User: How does this 68-residue minibinder sit on its target, allantoicase?

Target: MTFEAISAEQAEVLQARSVELSCASLGGSVQGCSDEWFADAVNLIKPGPAVSLKGQFGPKGALYDGWETRRHNPDYDWVIIRLAPAGGGRISGFDIDTTTFNGNEAPAVKIYGVWSEQSDVEAGSDQWVTLVDTTPCGPAAHHWLQHVDGGLTASSYTHVKLHMIPDGGISRFRVYGQVVLPPVGTGLGEVVVPENPKLNSLDMAHMLNGARVV

Starting design: MIVNLKLKFKTKQAQKDLQLILIQMFGTDRDVKFSTFNKNSEGYYPATLRLEAEDKKELEKELGIKLN

Predicted structure:
Amino acid sequence: MTFEAISAEQAEVLQARSVELSCASLGGSVQGCSDEWFADAVNLIKPGPAVSLKGQFGPKGALYDGWETRRHNPDYDWVIIRLAPAGGGRISGFDIDTTTFNGNEAPAVKIYGVWSEQSDVEAGSDQWVTLVDTTPCGPAAHHWLQHVDGGLTASSYTHVKLHMIPDGGISRFRVYGQVVLPPVGTGLGEVVVPENPKLNSLDMAHMLNGARVV
Amino acid sequence: MIVNLKLKFKTKQAQKDLQLILIQMFGTDRDVKFSTFNKNSEGYYPATLRLEAEDKKELEKELGIKLN
Repeated sequence: MTFEAISAEQAEVLQARSVELSCASLGGSVQGCSDEWFADAVNLIKPGPAVSLKGQFGPKGALYDGWETRRHNPDYDWVIIRLAPAGGGRISGFDIDTTTFNGNEAPAVKIYGVWSEQSDVEAGSDQWVTLVDTTPCGPAAHHWLQHVDGGLTASSYTHVKLHMIPDGGISRFRVYGQVVLPPVGTGLGEVVVPENPKLNSLDMAHMLNGARVV
Repeated sequence: MIVNLKLKFKTKQAQKDLQLILIQMFGTDRDVKFSTFNKNSEGYYPATLRLEAEDKKELEKELGIKLN
């Protein structure tokens, strides 16, 4: 398709030129998933690296920093991620990170995208477009994918759906790309500029009272 | 020259979108500070933006609006 596996060194360039559109701290969110019995899907989009929870246990057994489903589905498990920008983003690459899963990692994944004005997109919608066809994953590793020739997808997407095939665990799922601004007058909202430019250039002592406390 | 701007947004999402654009354009390489505040009594989300005058011009070009 349009994405190819890249090295960790190439991934540094990908990360440097891209916004992490899926990141929870930047406004990404999980719409929903098929199963998260052993570990919550929201962990996929947390900022920062996955952390080993070896030796820690909860009511359902060993704890994992990531998303883990039951071994019960002959087809796949799915999760839908809302990307942070309201106008969506053009995608430059992905990180499918299995760092905290060794032996219980997802054997393979498939990735879809869609652009929608709606907050929720049905998992079974015919509007999902394949971005990454079924690709194998390994244990305890980053699986970096980059758009061919270091480019961006031609379309922008507001949602990404990840299939884990057939089941298992993934530590992080990161979507990299460029922010797309909504059409003029509909997206950024109304930005009210200061009416007096001299006020904006006043020294710090004058800024302590009225102008900054608004 | 550093300029300090007072901005307000009709929605929280618009404020977030500008934050994302600032990260995309300036990352950690430029002296840019964007501070956001809770919804005010007028129903707007206030913010302050501190950046170099040259960077303000680039941002205005990217956004297609004037900020002064």

Expert: All structures and binding effects here are computed, not measured. The binder's first helix lays Leu20 against target Leu26, Ala84 and Pro85, and Ile21 against target Val179 and Leu181. Its Gln13, Asp17 and Gln24 hydrogen-bond to the target backbone at Ala84, Ala86 and Val179, respectively. Binder Lys8, Phe9 and Lys10 run alongside the target loop from Glu190 to Val192.

User: How would arginine in place of Leu18 and leucine in place of Lys66 change the interaction? The old residues graze target Leu188 and Val193, respectively.

Expert: They are predicted to weaken it greatly, so the start remains the running best. The pose shifts, Arg18 brushes target Val191, and Leu66 has no lasting contact. A charge may suit that nonpolar patch poorly, though either substitution could be responsible.

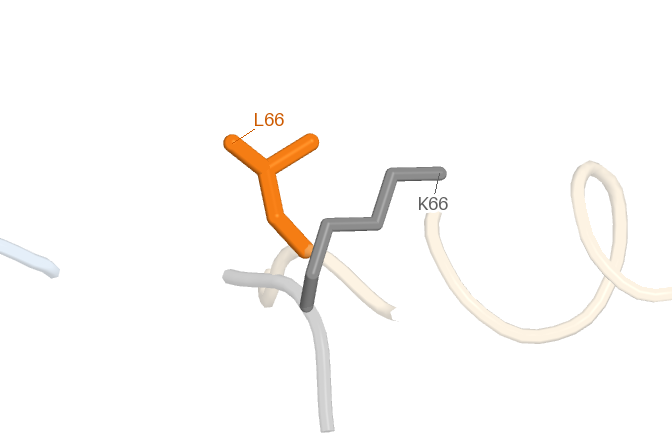
Leucine in place of Lys66, old side chain gray and new orange; target residues, blue in close-ups, are too distant to appear here. In every panel, a dashed line is a polar contact in that particular model; some don't hold up in repeat predictions, and the text doesn't count them.

User: Is binding impaired by tyrosine in place of Lys16 and valine in place of Leu18? On the first helix, Lys16 skims target Ser25 and Leu26, and Leu18 skims target Leu188.

Expert: Not at all; predicted binding is enhanced, and this variant becomes the running best. In a shifted pose, Tyr16 rests on target Leu26 and Gly27, while Val18 grazes target Leu188 and Val191. The ring plausibly covers that surface better than lysine, but the credit belongs to the pair.

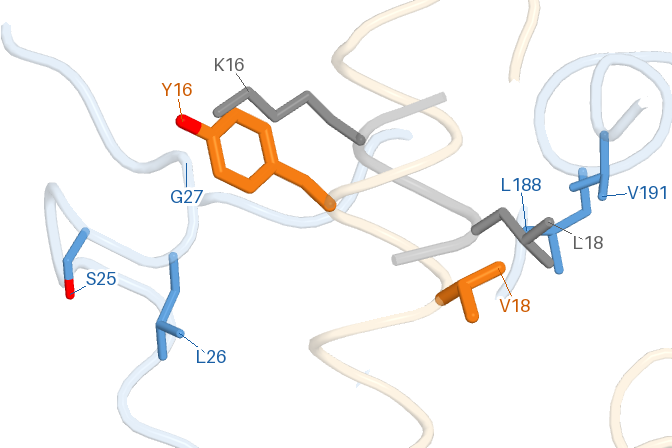
Tyrosine in place of Lys16 and valine in place of Leu18, with target Leu26, Gly27, Leu188 and Val191.

User: Predict the outcome for complex formation of phenylalanine in place of Val18, which grazes target Leu188 and Val191, and lysine in place of Ile23, which lies against target Leu26.

Expert: Complex formation is predicted to be strongly disfavoured. No reliable pose emerges, so a penalty for putting charge beside that leucine is only a guess.

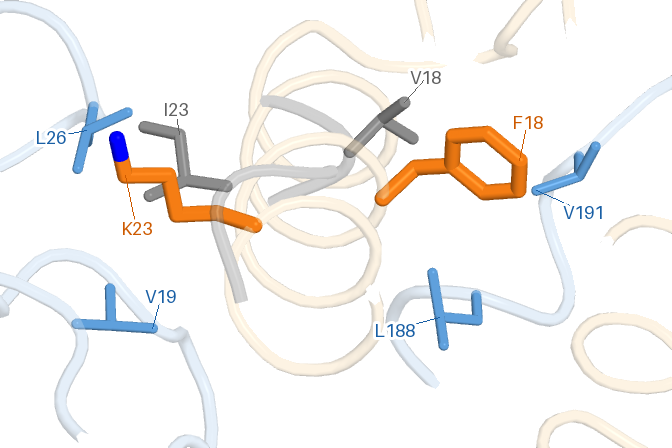
Phenylalanine in place of Val18 and lysine in place of Ile23, with target Val19, Leu26, Leu188 and Val191.

User: How would binding change with phenylalanine in place of Val18 again, plus serine in place of Thr48, a strand residue without steady target contact?

Expert: It would be much weaker, by prediction. The binder shifts, setting Phe18 against target Leu188 and Leu20 against target Val179. These gains don't explain the loss. Both Phe18 variants fare badly, suggesting excess bulk, but neither isolates it.

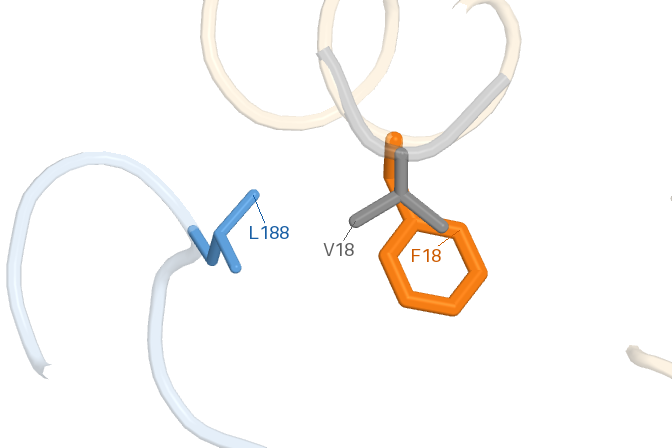
Phenylalanine in place of Val18, beside target Leu188.

User: Is binding impaired by proline in place of Lys10 and isoleucine in place of Leu20? Lys10, in a loop, touches target Glu190 and Val192, sharing a backbone hydrogen bond with the former. Leu20 meets target Leu26, Ala84 and Pro85.

Expert: No, modelled binding is enhanced, and both substitutions join the running best. Pro10 touches target Glu190 without the hydrogen bond, and Ile20 adds target Val19. As the pose shifts, binder Asp17, Ile21 and Ile23 gain target Thr186, Pro183 and Val19, respectively, while some packing on target Val179 and Leu188 is lost. Proline may stiffen the loop, and isoleucine's branching may fit the nonpolar patch better.

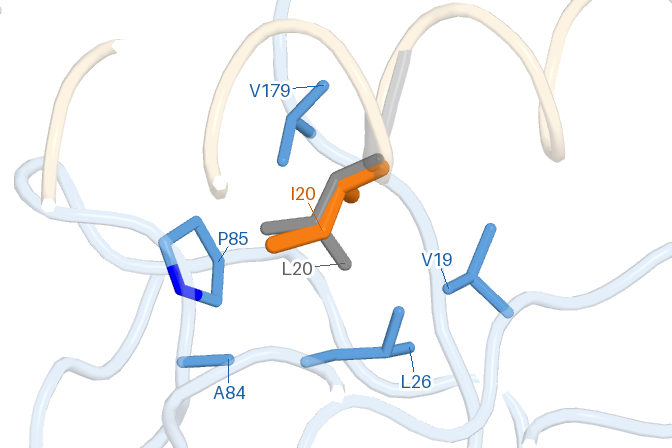
Isoleucine in place of Leu20, with target Val19, Leu26, Ala84 and Pro85.

User: Predict the effect of phenylalanine in place of Leu63, which rests on target Pro183, and tyrosine in place of Leu67, which brushes target Pro194.

Expert: The complex is predicted to be strongly disfavoured, with no dependable pose. The larger rings may crowd the interface or the binder's own fold.

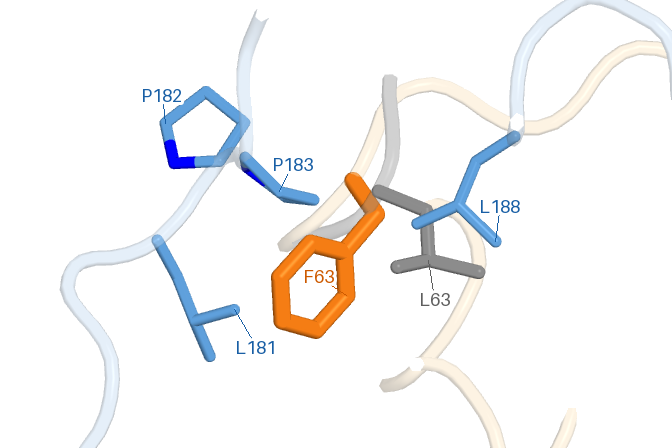
Phenylalanine in place of Leu63, overlaid on the earlier pose near target Leu181, Pro183 and Leu188.

User: How would serine in place of Thr48 and leucine in place of Glu62 change the interaction? Thr48 has no steady partner; Glu62, on the second helix, meets target Leu181.

Expert: They would be expected to weaken it. Leu62 reaches target Leu181 and Val184, and Ser48 stays unengaged. The pose is different, so the added nonpolar contact may come at the expense of overall fit.

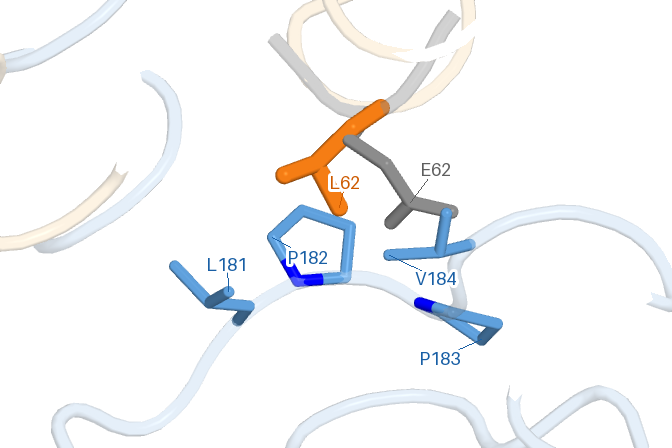
Leucine in place of Glu62, with target Leu181 through Val184.

User: Is binding impaired by isoleucine in place of Gln24 and phenylalanine in place of Gly27? Gln24 touches target Val19 and Gln178 and hydrogen-bonds to target Val179's backbone; binder Gly27 grazes target Val213.

Expert: Yes, severely in the prediction, which yields no trustworthy pose. Isoleucine's side chain cannot make that hydrogen bond, and replacing glycine may strain the binder's loop.

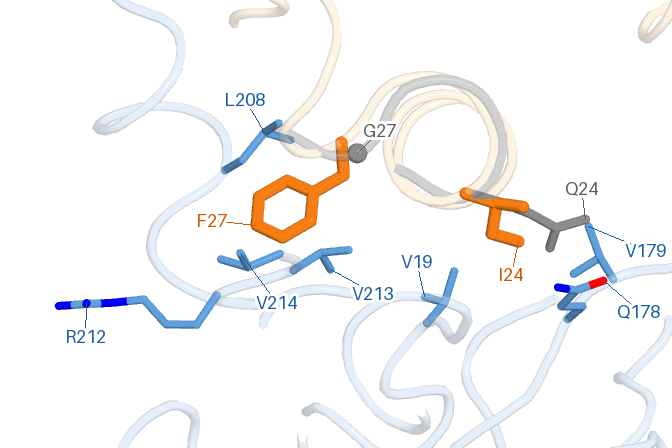
Isoleucine in place of Gln24 and phenylalanine in place of Gly27, overlaid on the earlier pose near target Val19, Gln178, Val179 and Val213.

User: Predict the outcome of histidine in place of Lys6 and arginine in place of Gln13. Lys6 lies against target Leu199; Gln13 bonds to target Ala84 and touches Ala86.

Expert: Complex formation is predicted to be heavily disfavoured. Arg13 keeps those contacts, but His6 meets target Pro197 instead. The shifted binder loses Asp17's hydrogen bond, Ile20's contact with target Val19 and Met25's with target Leu181, suggesting a less well seated helix.

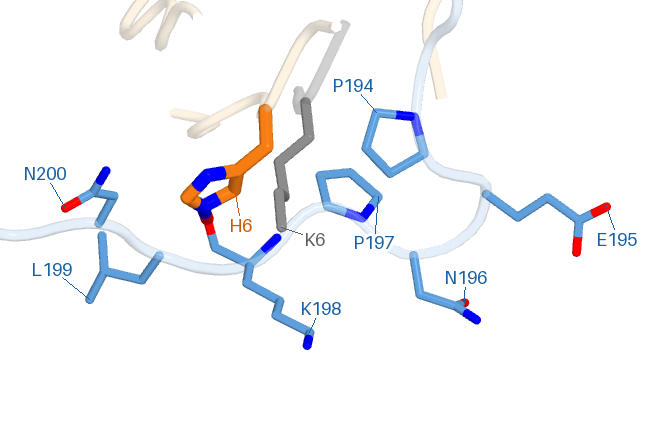
Histidine in place of Lys6, with target Pro197 and Leu199.

User: How would glutamate in place of Asn4 and leucine in place of Tyr16 change binding? Asn4 skims target Leu199, and Tyr16 covers target Leu26 and Gly27.

Expert: They would weaken predicted binding. Glu4 has no steady contact, Leu16 retains only target Leu26, and Ile20 leaves target Val19 as the pose shifts. Leucine probably lacks the ring's reach.

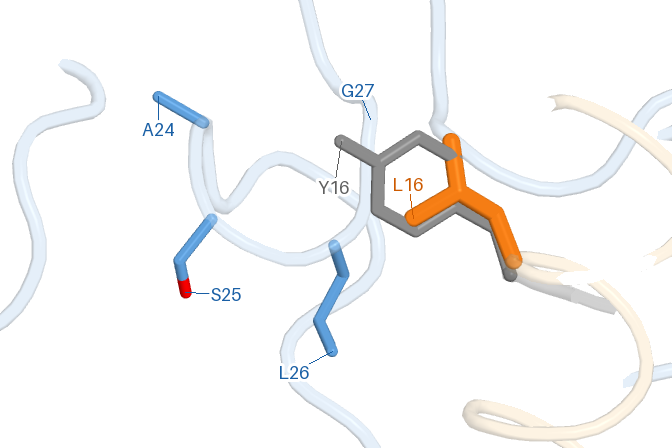
Leucine in place of Tyr16, with target Ala24 through Gly27.

User: Is binding impaired by methionine in place of that same Tyr16, with asparagine in place of Ser35, which lacks a steady target contact?

Expert: Yes, computed binding is greatly impaired. Asn35 remains unengaged, Met16 keeps target Leu26 but misses Gly27, and a shift takes Ile23 off target Val19. Again, a broad ring seems to suit this surface better, though neither variant changes position 16 alone.

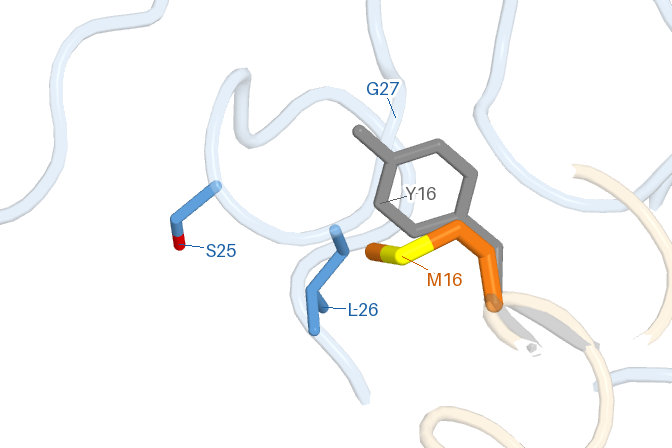
Methionine in place of Tyr16, with target Ser25, Leu26 and Gly27.

User: Predict the effect of lysine in place of Pro10, which touches target Glu190, and isoleucine in place of Val32, which has no stable target partner.

Expert: The complex is predicted to be disfavoured. The pose shifts, and neither new residue holds a contact. Lysine does not recover its earlier backbone bond, and the decline fits a benefit from proline's rigidity, although Ile32 may contribute.

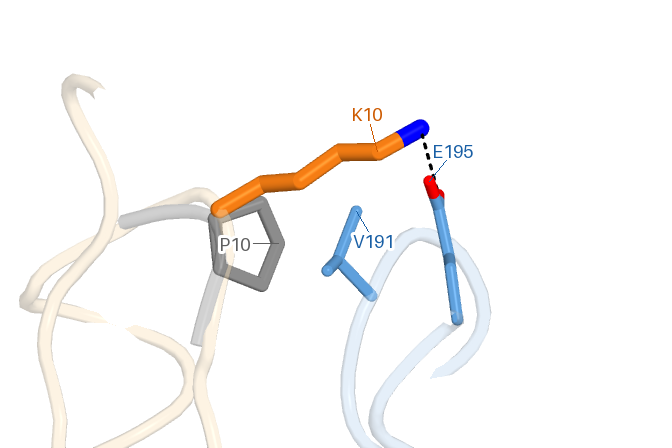
Lysine in place of Pro10, with target Val191 and Glu195.

User: How would glutamate in place of Gln19 and aspartate in place of Asn68 change the interaction? Gln19 rests on target Leu26; Asn68 brushes target Val193 and Pro194.

Expert: They likely wouldn't change it, according to the prediction, and the running best stands. Despite a shift, Glu19 keeps target Leu26 and Asp68 still brushes target Val193. Both preserve side-chain shape, and their charges may remain exposed to water.

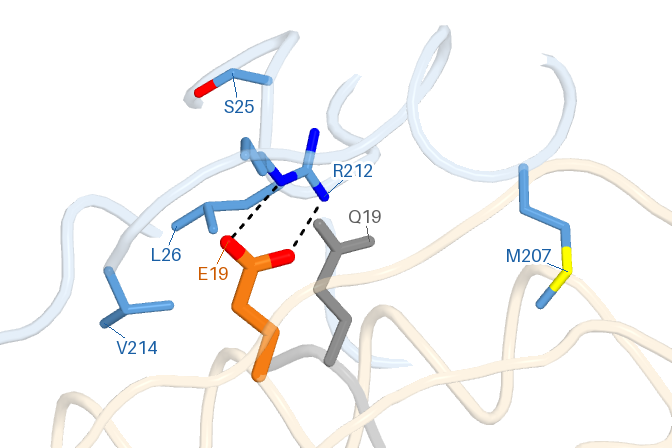
Glutamate in place of Gln19, with target Leu26, Met207 and Arg212.

User: Is binding impaired by glycine in place of Lys8 and histidine in place of Asp17? Lys8 pairs backbones with target Val192 and forms a salt bridge with target Glu195. Asp17 bonds to target Ala86 and touches Thr186 and Leu188.

Expert: Yes, the predicted loss is large. Gly8 merely skims target Val191 through Pro194, and His17 keeps only target Leu188. The shifted binder also loses Gln13's hydrogen bond and some packing by Val18 and Ile21. Glycine may loosen the strand, while histidine may fit poorly where aspartate bonds.

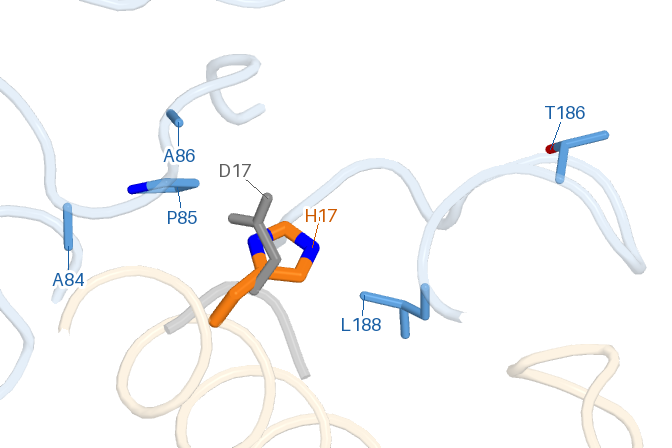
Histidine in place of Asp17, with target Ala86, Thr186 and Leu188.

User: Predict the outcome of arginine in place of the unengaged Ser35 and tyrosine in place of Glu62, which meets target Leu181.

Expert: Complex formation is predicted to be strongly disfavoured. Arg35 finds no steady partner. Tyr62 keeps target Leu181, but the pose shifts, Met25 loses that leucine, and Ile21 and Leu63 lose target Pro183. The ring may wedge these surfaces apart.

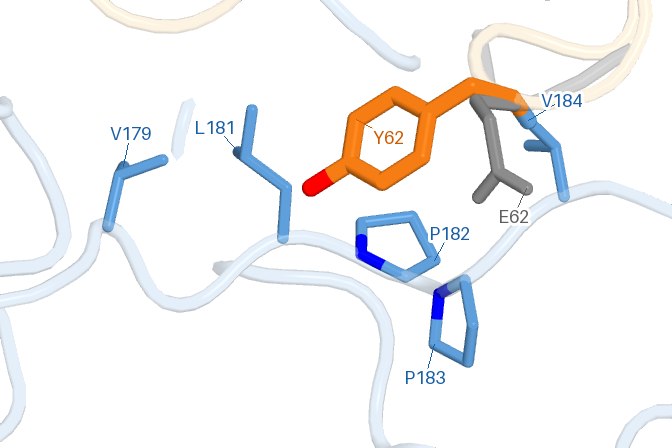
Tyrosine in place of Glu62, with target Leu181 and Pro183.

User: How would leucine in place of Arg30 and methionine in place of Lys33 change binding? Neither old residue steadily touches the target.

Expert: They would sharply weaken modelled binding, leaving no reliable pose. The contacts don't explain this; the binder's own fold may be affected.

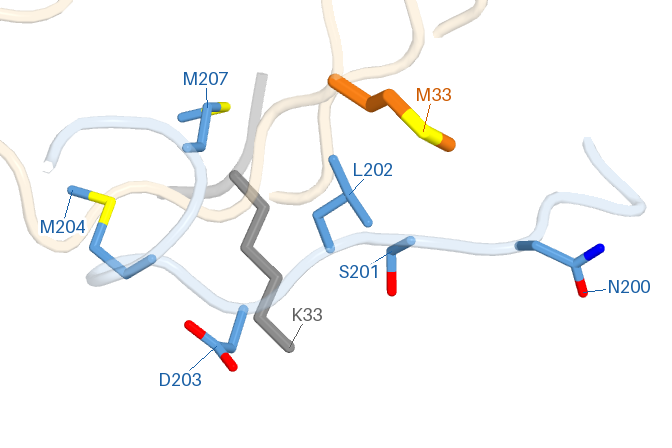
Methionine in place of Lys33, overlaid on the earlier pose near target Leu202, Asp203 and Met204.

User: Is binding impaired by arginine in place of Lys6, which lies on target Leu199, and valine in place of Gln24, which touches target Val19 and Gln178 and bonds to Val179?

Expert: Yes, it is predicted to be badly impaired, and the pose is uncertain. Like isoleucine, valine lacks glutamine's reach and hydrogen-bonding amide, a plausible cause, though Arg6 cannot be excluded.

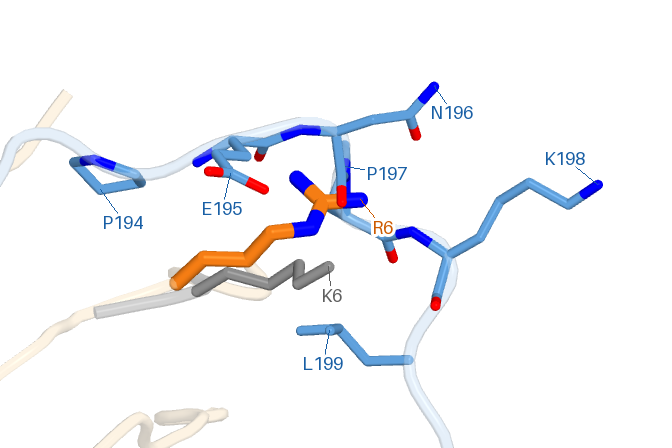
Arginine in place of Lys6, overlaid on the earlier pose near target Glu195, Pro197 and Leu199.

User: Predict the effect of aspartate in place of Phe34, which has no lasting target contact, and methionine in place of Leu67, which grazes target Pro194.

Expert: The complex is predicted to be heavily disfavoured. The pose shifts, Met67 settles against target Val191, and Asp34 stays unengaged. The contacts offer no explanation, but swapping a strand's aromatic residue for a charge could destabilize the binder.

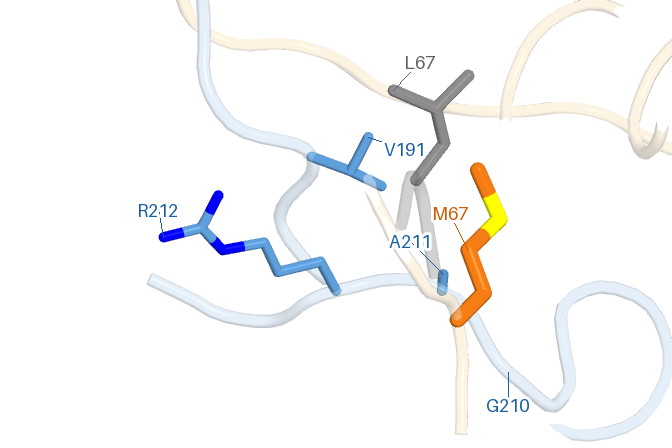
Methionine in place of Leu67, with target Val191 and Gly210 through Arg212.

User: Which design is best overall, and what does this target want?

Expert: The best carries Tyr16 and Val18, introduced together, then Pro10 and Ile20. Its predicted binding is far better than the start's, and its interface is modelled with confidence.

Final design: MIVNLKLKFPTKQAQYDVQIILIQMFGTDRDVKFSTFNKNSEGYYPATLRLEAEDKKELEKELGIKLN

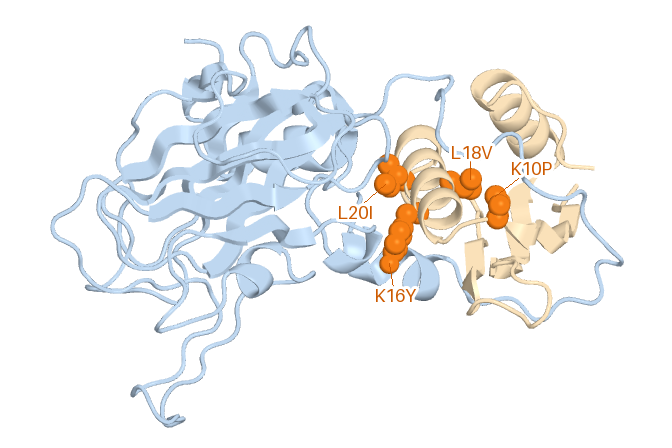
The whole final complex, target pale blue and binder pale orange, with side chains that differ from the start as orange spheres.

The predictions favour a helix that combines fitted nonpolar packing with hydrogen bonds to the target's backbone. An aromatic ring at binder position 16 covers target Leu26 and Gly27, and branched aliphatic residues at 20 and 23 meet target Val19 and Leu26. A small nonpolar residue at 18 rests on target Leu188, while binder Ile21, Met25, Glu62 and Leu63 together cover target Leu181 and Pro183. Binder Gln13, Asp17 and Gln24 supply the polar anchors.

Beside the helix, they favour a strand running along the target's loop, with binder Lys8 engaging target Val192 and Glu195, Phe9 on target Val191, and the following Pro10 on target Glu190.

Because the substitutions come in pairs, individual preferences remain inferences. Still, the predictions argue against bulk at binder positions 18, 62 and 63, positive charge at 18 or 23, aliphatic residues at 16 or 24, and giving up the hydrogen bonds at 8 and 17. They also favour leaving binder Arg30, Lys33 and Phe34 alone, even though none steadily touches the target.